# Nanobody variants against the XisI protein

The starting design is a 126-residue nanobody (VHH) that lays its CDR3 loop along an exposed strand of its target, the XisI protein from Gammaproteobacteria. All structures and binding outcomes here are computed predictions, and none comes from an assay.

Target sequence: MQHIEQYLMSCRELTAFCSQNGWIDKDTLCYEILEENDHHVIAFVQFDEIIMEGSGRIAGRIPCQGRLCLTLDRFGQVSRAELL

Starting design: EVQLVESGGGVVQPGGSLRLSCAASGFTLSNYFMYWYRQAAGIERELIASISQSGSAYYVDSVKGRFTISRDNSENTMYLQMNSLRAEDTGLYYCAKRRLNVRVPIGGSLDEAYVWGQGTLVTVSS

Predicted structure:
């Protein structure tokens, strides 16, 4: 698995794109690489936020999206993410 | 049309050397990150090396010190110099370019995320 995908799967910065409780359905997560260079990767991400009832039933889903700047270290690994 | 063509694979004894080539057409190779992947029988492709736009190289630990990625911008060609080859280096070697502006599901196929060549076979006989 690519290090970008691995980072996005566990990236807590995605919750900033949520509008409610921040429960992300990782099975709906998609990404698009807009730019890649020596210093960063610009990614556009899309996913669903799940709204849960106290019973554990799904009450609703909210589409979420946003752009992230993933800063690369000298080894090409993601060192941090910033919202754009 | 963007195309990548690998060559230079063959049969070599342990400790031997090979130089792989990746000829690019339809784009300027030095404007993009370029990647070498390999695939052993029965496993998924694994990244082994990359070269950045500025020419900075990255290597996974298993090949570091033995393999050298380089490019010749006048030939629009990337290379992988493989020294001190071992049996575990046997596999199909691919060069790749990341697709930009293409939507990819997390956990999806690498085929969707990259442009690939056909691969060149490297066999290190024990």
């Amino acid at each position: 698995m690519q290090h970008i995908e691995q980072y996005l799967m566990s990236c807590r910065e995605l919750t900033a794109f949520c509008s409610q409780n921040g429960w992300i359905d990782k099975d709906t997560l998609c990404y698009e690489i807009l730019e890649e260079n020596d210093h960063h990767v610009i990614a556009f991400v899309q996913f669903d936020e799940i709204i849960m009832e106290g019973s554990g039933r799904i009450a609703g889903r909210i589409p979420c999206q946003g752009r992230l700047c993933l800063t690369l270290d000298r080894f090409g690994q993601v060192s941090r993410a910033e919202l754009l | 049309e963007v195309q990548l063509v690998e060559s230079g694979g063959g049969v070599v004894q342990p400790g031997g050397s090979l130089r792989l080539s990746c000829a690019a057409s339809g784009f300027t190779l030095s404007n993009y990150f370029m990647y070498w992947y390999r695939q052993a029988a029965g496993i998924e492709r694994e990244l082994i090396a990359s070269i950045s736009q500025s020419g900075s190289a990255y290597y996974v630990d298993s090949v570091k010190g033995r393999f050298t990625i380089s490019r010749d911008n006048s030939e629009n060609t990337m290379y992988l110099q493989m020294n001190s080859l071992r049996a575990e280096d046997t596999g199909l070697y691919y060069c790749a370019k990341r697709r930009l502006n293409v939507r990819v599901p997390i956990g999806g196929s690498l085929d969707e995320a990259y442009v690939w060549g056909q691969g060149t076979l490297v066999t290190v006989s024990s």

Numbering runs sequentially along each chain, not by an antibody scheme. Binder residues Asn101, Val104 and Ile106 form backbone hydrogen bonds with target Ile33, Tyr31 and Leu29, respectively. Further along, binder Tyr35 and Arg98 hold target Glu36, while CDR2 gathers around target Asp38. Each trial mutates the incumbent, meaning the best design so far, and is compared with it.

## CDR3 leucines

Trial 1 changes binder leucine 100 to phenylalanine, which is predicted to be strongly affinity-reducing. Leu100 rests against target Ile33, whereas the variant cannot be placed reliably on the target. A rigid ring may fit this strand surface less well than a branched aliphatic chain.

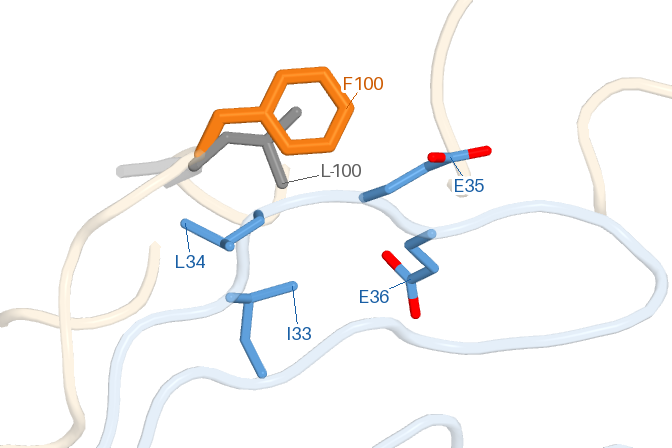
Leucine 100 to phenylalanine is overlaid on the earlier pose, with the old side chain gray, the new one orange and target Ile33 to Glu36 blue. Here and below, any dashes link polar atoms that lie close in one sampled model; the text counts only contacts that most of the models share.

Trial 2 changes leucine 100 to tryptophan, and predicted binding trails far behind the incumbent's. The contact with target Ile33 again gives way to an uncertain pose. Together, the two aromatic variants suggest limited room here, and Leu100 stays.

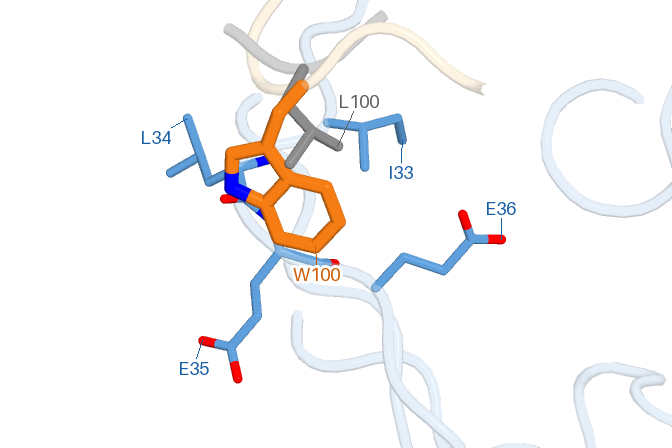
Leucine 100 to tryptophan is overlaid on the earlier pose beside target Ile33 to Glu36.

Trial 3 changes leucine 110 to isoleucine, and modelled engagement of the target persists essentially unchanged. Leu110 only grazes target Gln2, and isoleucine makes no consistent contact, so little seems to be at stake in this swap. The incumbent keeps leucine.

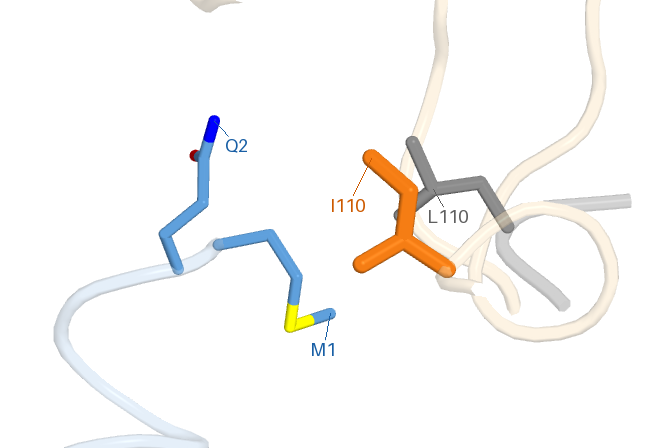
Leucine 110 to isoleucine is shown near target Met1 and Gln2.

## CDR1 and the CDR3 contact with the helix

In trial 4, with phenylalanine 33 changed to histidine, the predicted complex holds about as well as before. Binder Phe33 lies against target Glu36, Asn37 and Asp38. Histidine keeps the first two contacts and adds a hydrogen bond to the Asn37 backbone, which may offset the lost packing. Phe33 is retained.

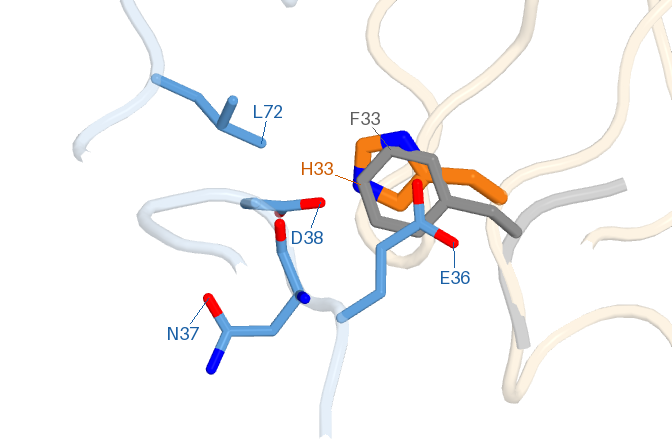
Phenylalanine 33 to histidine is shown with target Glu36, Asn37, Asp38 and Leu72.

Trial 5, isoleucine 106 to lysine, is classed as greatly reducing predicted affinity. Besides its backbone bond, Ile106 nestles among Glu5, Leu8 and Met9 of the target's helix and the nearby target residues Leu29 and Tyr31. The lysine variant has no dependable pose, plausibly because burying a charge in this largely hydrophobic pocket is costly even with Glu5 close by.

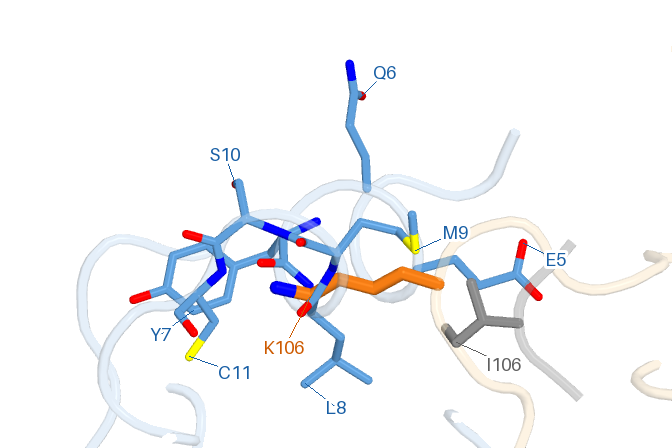
Isoleucine 106 to lysine is overlaid on the earlier pose beside target residues including Glu5, Leu8 and Met9.

Trial 6 changes tyrosine 35 to leucine, and computed binding falls short of the incumbent's. Binder Tyr35 donates a hydrogen bond to target Glu36. Leucine is shorter and has no hydroxyl, so losing that bond is a likely cause, although the variant's placement is too uncertain to show its contacts.

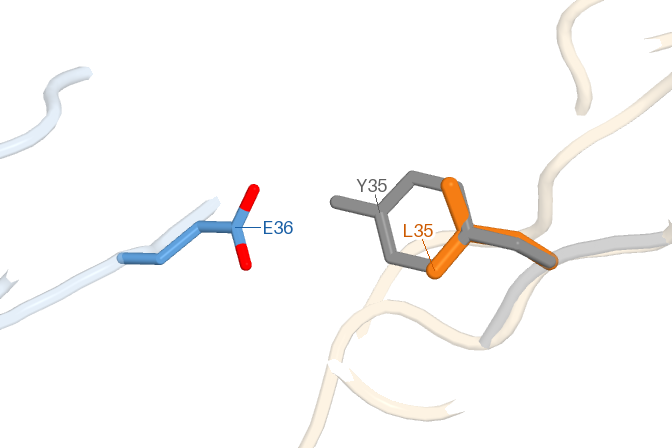
Tyrosine 35 to leucine is overlaid on the earlier pose beside target Glu36.

## Along the target strand

Trial 7 changes valine 102 to tyrosine, and predicted engagement wanes sharply. Val102 only brushes target Tyr31 and Glu32, yet the tyrosine variant finds no convincing pose. Such light contacts do not explain so large a loss.

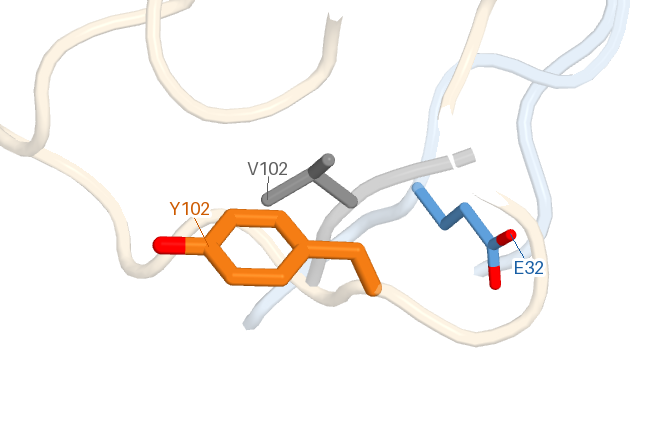
Valine 102 to tyrosine is shown beside target Glu32.

In trial 8, owing to the mutation of glutamine 53 to asparagine, the modelled complex weakens greatly. Binder Gln53 leans on target Asn37 and bonds through its backbone to target Asp38. Asparagine offers the same amide on a chain one carbon shorter, so reach may matter, but there is no trustworthy pose to confirm this.

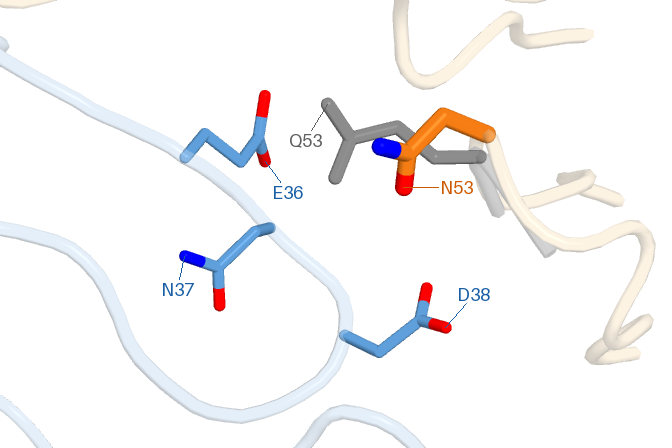
Glutamine 53 to asparagine is overlaid on the earlier pose with target Glu36, Asn37 and Asp38.

Trial 9, valine 104 to tyrosine, is computed to be strongly affinity-reducing. Val104 both pairs with the backbone of target Tyr31 and packs against it, while the variant's position is unresolved. Valine is compact and branched at its beta carbon, which favors an extended backbone, and a large ring may upset that fit.

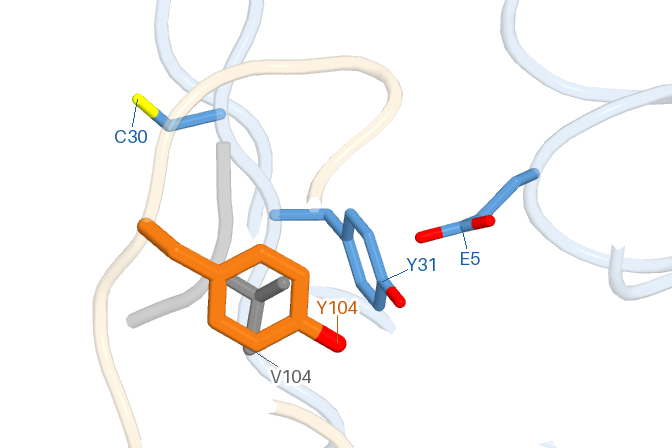
Valine 104 to tyrosine is overlaid on the earlier pose with target Glu5, Cys30 and Tyr31.

Trial 10 changes arginine 98 to tyrosine, and predicted binding lags behind the incumbent's. Arg98 lies against target Ile33 and Glu36 and forms a salt bridge with the latter. Tyrosine meets target Ile4 instead, and binder Tyr35 also loses its hydrogen bond to Glu36. Binder Phe33 picks up target Leu72 and Gly76, apparently too little to compensate for depriving the carboxylate of two partners. The starting design remains the incumbent.

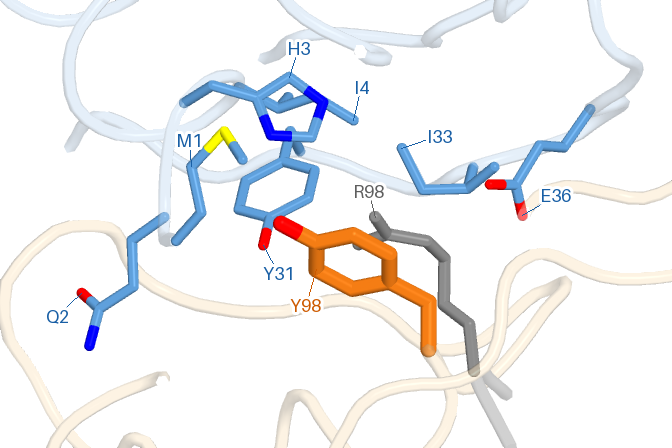
Arginine 98 to tyrosine is shown with target residues including Ile4, Ile33 and Glu36.

## CDR2 and the strand-pairing stretch of CDR3

Trial 11 changes serine 52 to isoleucine, and predicted engagement intensifies. Ser52 hydrogen-bonds to target Asp38, whereas isoleucine packs against both Asp38 and target Phe75. Binder Phe33 also gains contact with target Leu72. Nonpolar contact with the Phe75 ring seems to be worth more than the serine's bond. This variant becomes the incumbent.

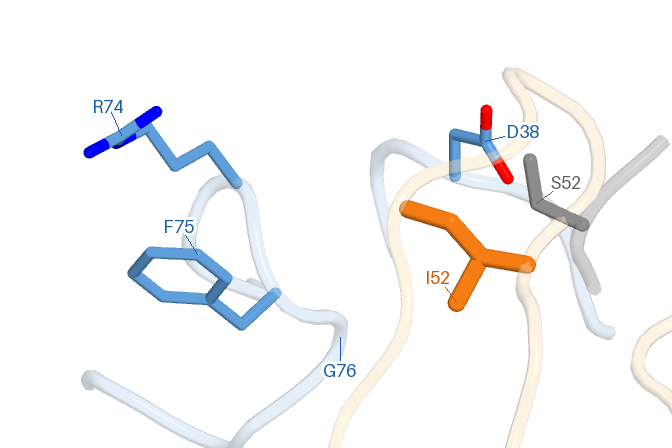
Serine 52 to isoleucine is shown with target Asp38, Arg74, Phe75 and Gly76.

In trial 12, changing asparagine 101 to lysine in the Ile52 design weakens the predicted complex severely. Asn101 bonds to target Ile33 backbone to backbone, and the lysine variant yields no reliable arrangement. Lysine could make the same bond in principle, so its long, charged side chain may be hard to accommodate.

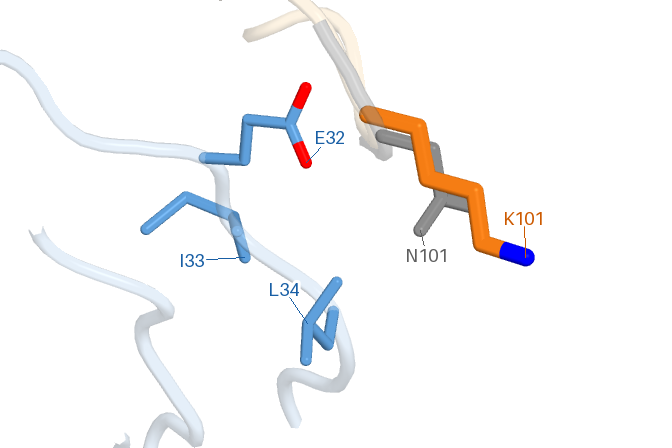
Asparagine 101 to lysine is shown with target Glu32, Ile33 and Leu34.

Trial 13 repeats valine 104 to tyrosine, now alongside Ile52, and the prediction is again strongly affinity-reducing. Tyrosine keeps valine's backbone bond and packing with target Tyr31, but the nanobody sits differently on the target. This suggests that the ring fits only at the expense of the wider interface.

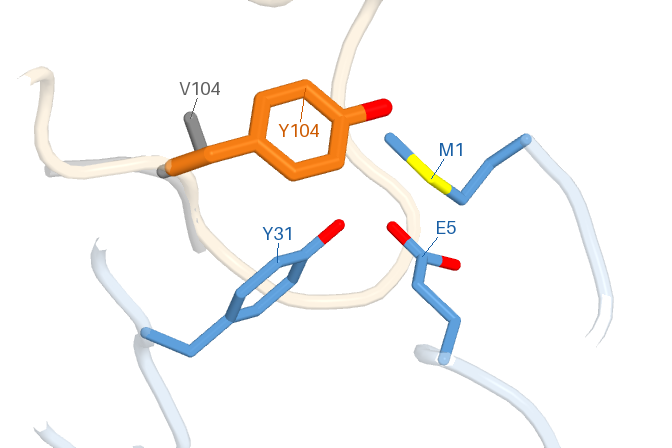
Valine 104 to tyrosine is shown with target Met1, Glu5 and Tyr31.

Trial 14 changes isoleucine 52 to glutamine, and modelled binding trails the incumbent's. Glutamine still touches target Asp38 but gives up Phe75, and binder Tyr58 loses contact with target Gln77. Since both polar residues tried here miss Phe75, that contact probably underlies the advantage of Ile52, which stays.

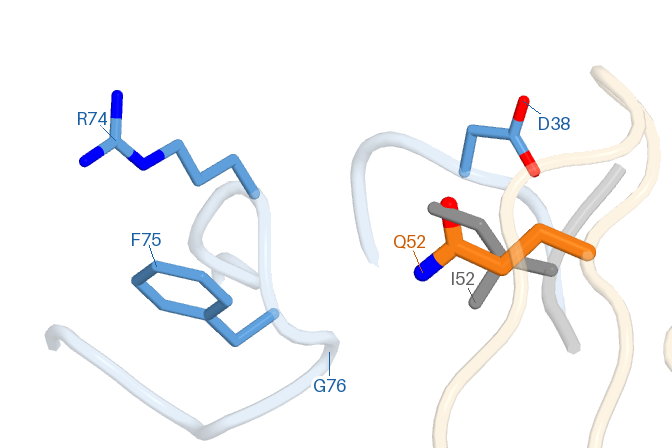
Isoleucine 52 to glutamine is shown with target Asp38, Arg74, Phe75 and Gly76.

Trial 15 changes asparagine 101 to glycine, and computed engagement grows stronger. The backbone bond to target Ile33 survives, and packing is gained elsewhere: binder Arg98 against target Glu36, binder Leu100 against target Leu34, and binder Arg103 against target Glu32. Removing the side chain may let the loop settle more closely along the strand, which also fits the result with lysine. Gly101 joins Ile52 in the incumbent.

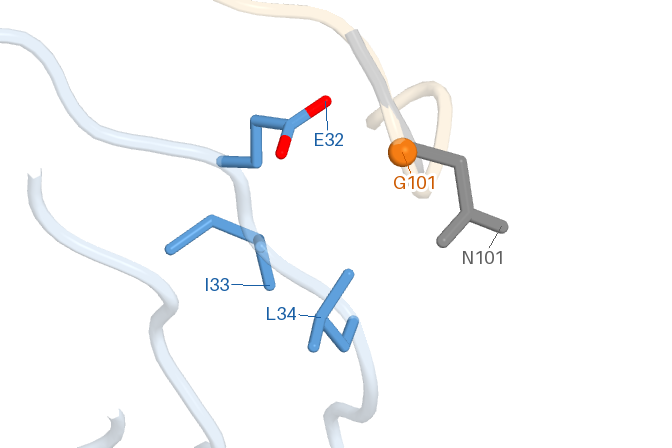
Asparagine 101 to glycine is shown with target Glu32, Ile33 and Leu34.

In trial 16, as a result of changing valine 102 to leucine, the predicted complex becomes much weaker. Valine skims target Tyr31, Glu32 and Ile33, and leucine skims only the first two. Further away, binder Arg98 gains a salt bridge with target Glu5 but stops packing against target Glu36. Binder Tyr35 loses its bond to Glu36, and binder Gln53 loses its packing with target Asp38. Neither leucine nor the earlier tyrosine is beta-branched, so valine may serve mainly to shape the loop. Val102 stays.

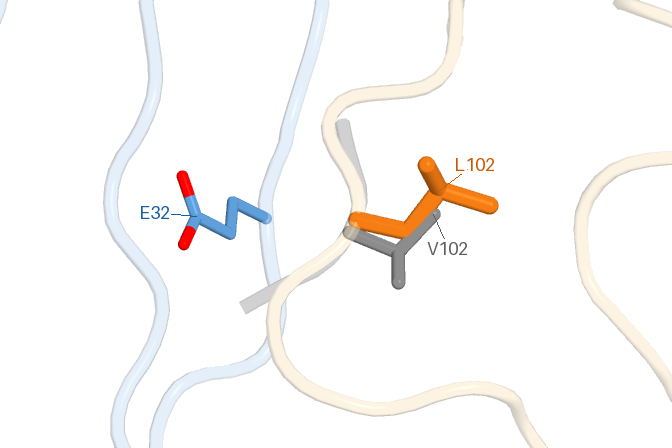
Valine 102 to leucine is shown beside target Glu32.

## The whole interface

The best design in the series carries serine 52 to isoleucine and asparagine 101 to glycine. Its predicted binding is far better than that of the starting design, and its interface is modelled with confidence.

Final design: EVQLVESGGGVVQPGGSLRLSCAASGFTLSNYFMYWYRQAAGIERELIASIIQSGSAYYVDSVKGRFTISRDNSENTMYLQMNSLRAEDTGLYYCAKRRLGVRVPIGGSLDEAYVWGQGTLVTVSS

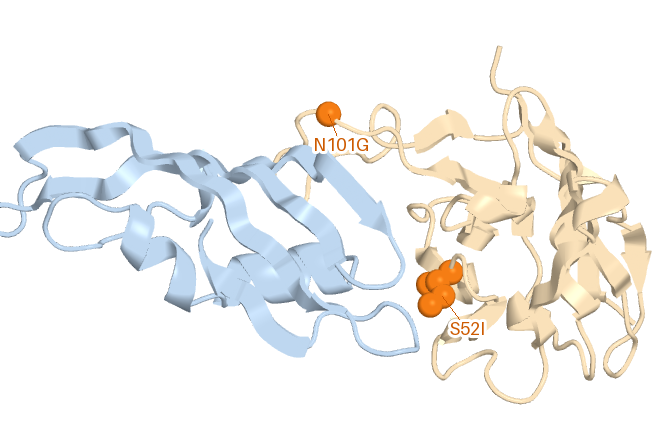
The final complex is shown with the target pale blue, the binder pale orange and the side chains that differ from the start as orange spheres.

The predictions favor a binder whose CDR3 pairs with the target backbone at Leu29, Tyr31 and Ile33. In that loop they prefer leucine at 100, glycine at 101, compact valines at 102 and 104, and a hydrophobic isoleucine at 106 for the pocket beside the helix. Target Glu36 is best served by the positive charge of binder Arg98 and the hydroxyl of binder Tyr35. In CDR2, they favor a nonpolar side chain at 52 that reaches target Phe75, and the full length of glutamine at 53.

Binder positions 33 and 110 tolerate the similar residues tried, without predicted gain. The changes to avoid are aromatic rings at 100, larger side chains at 102 or 104, lysine at 101 or 106, and mutations that take away the polar partners of target Glu36.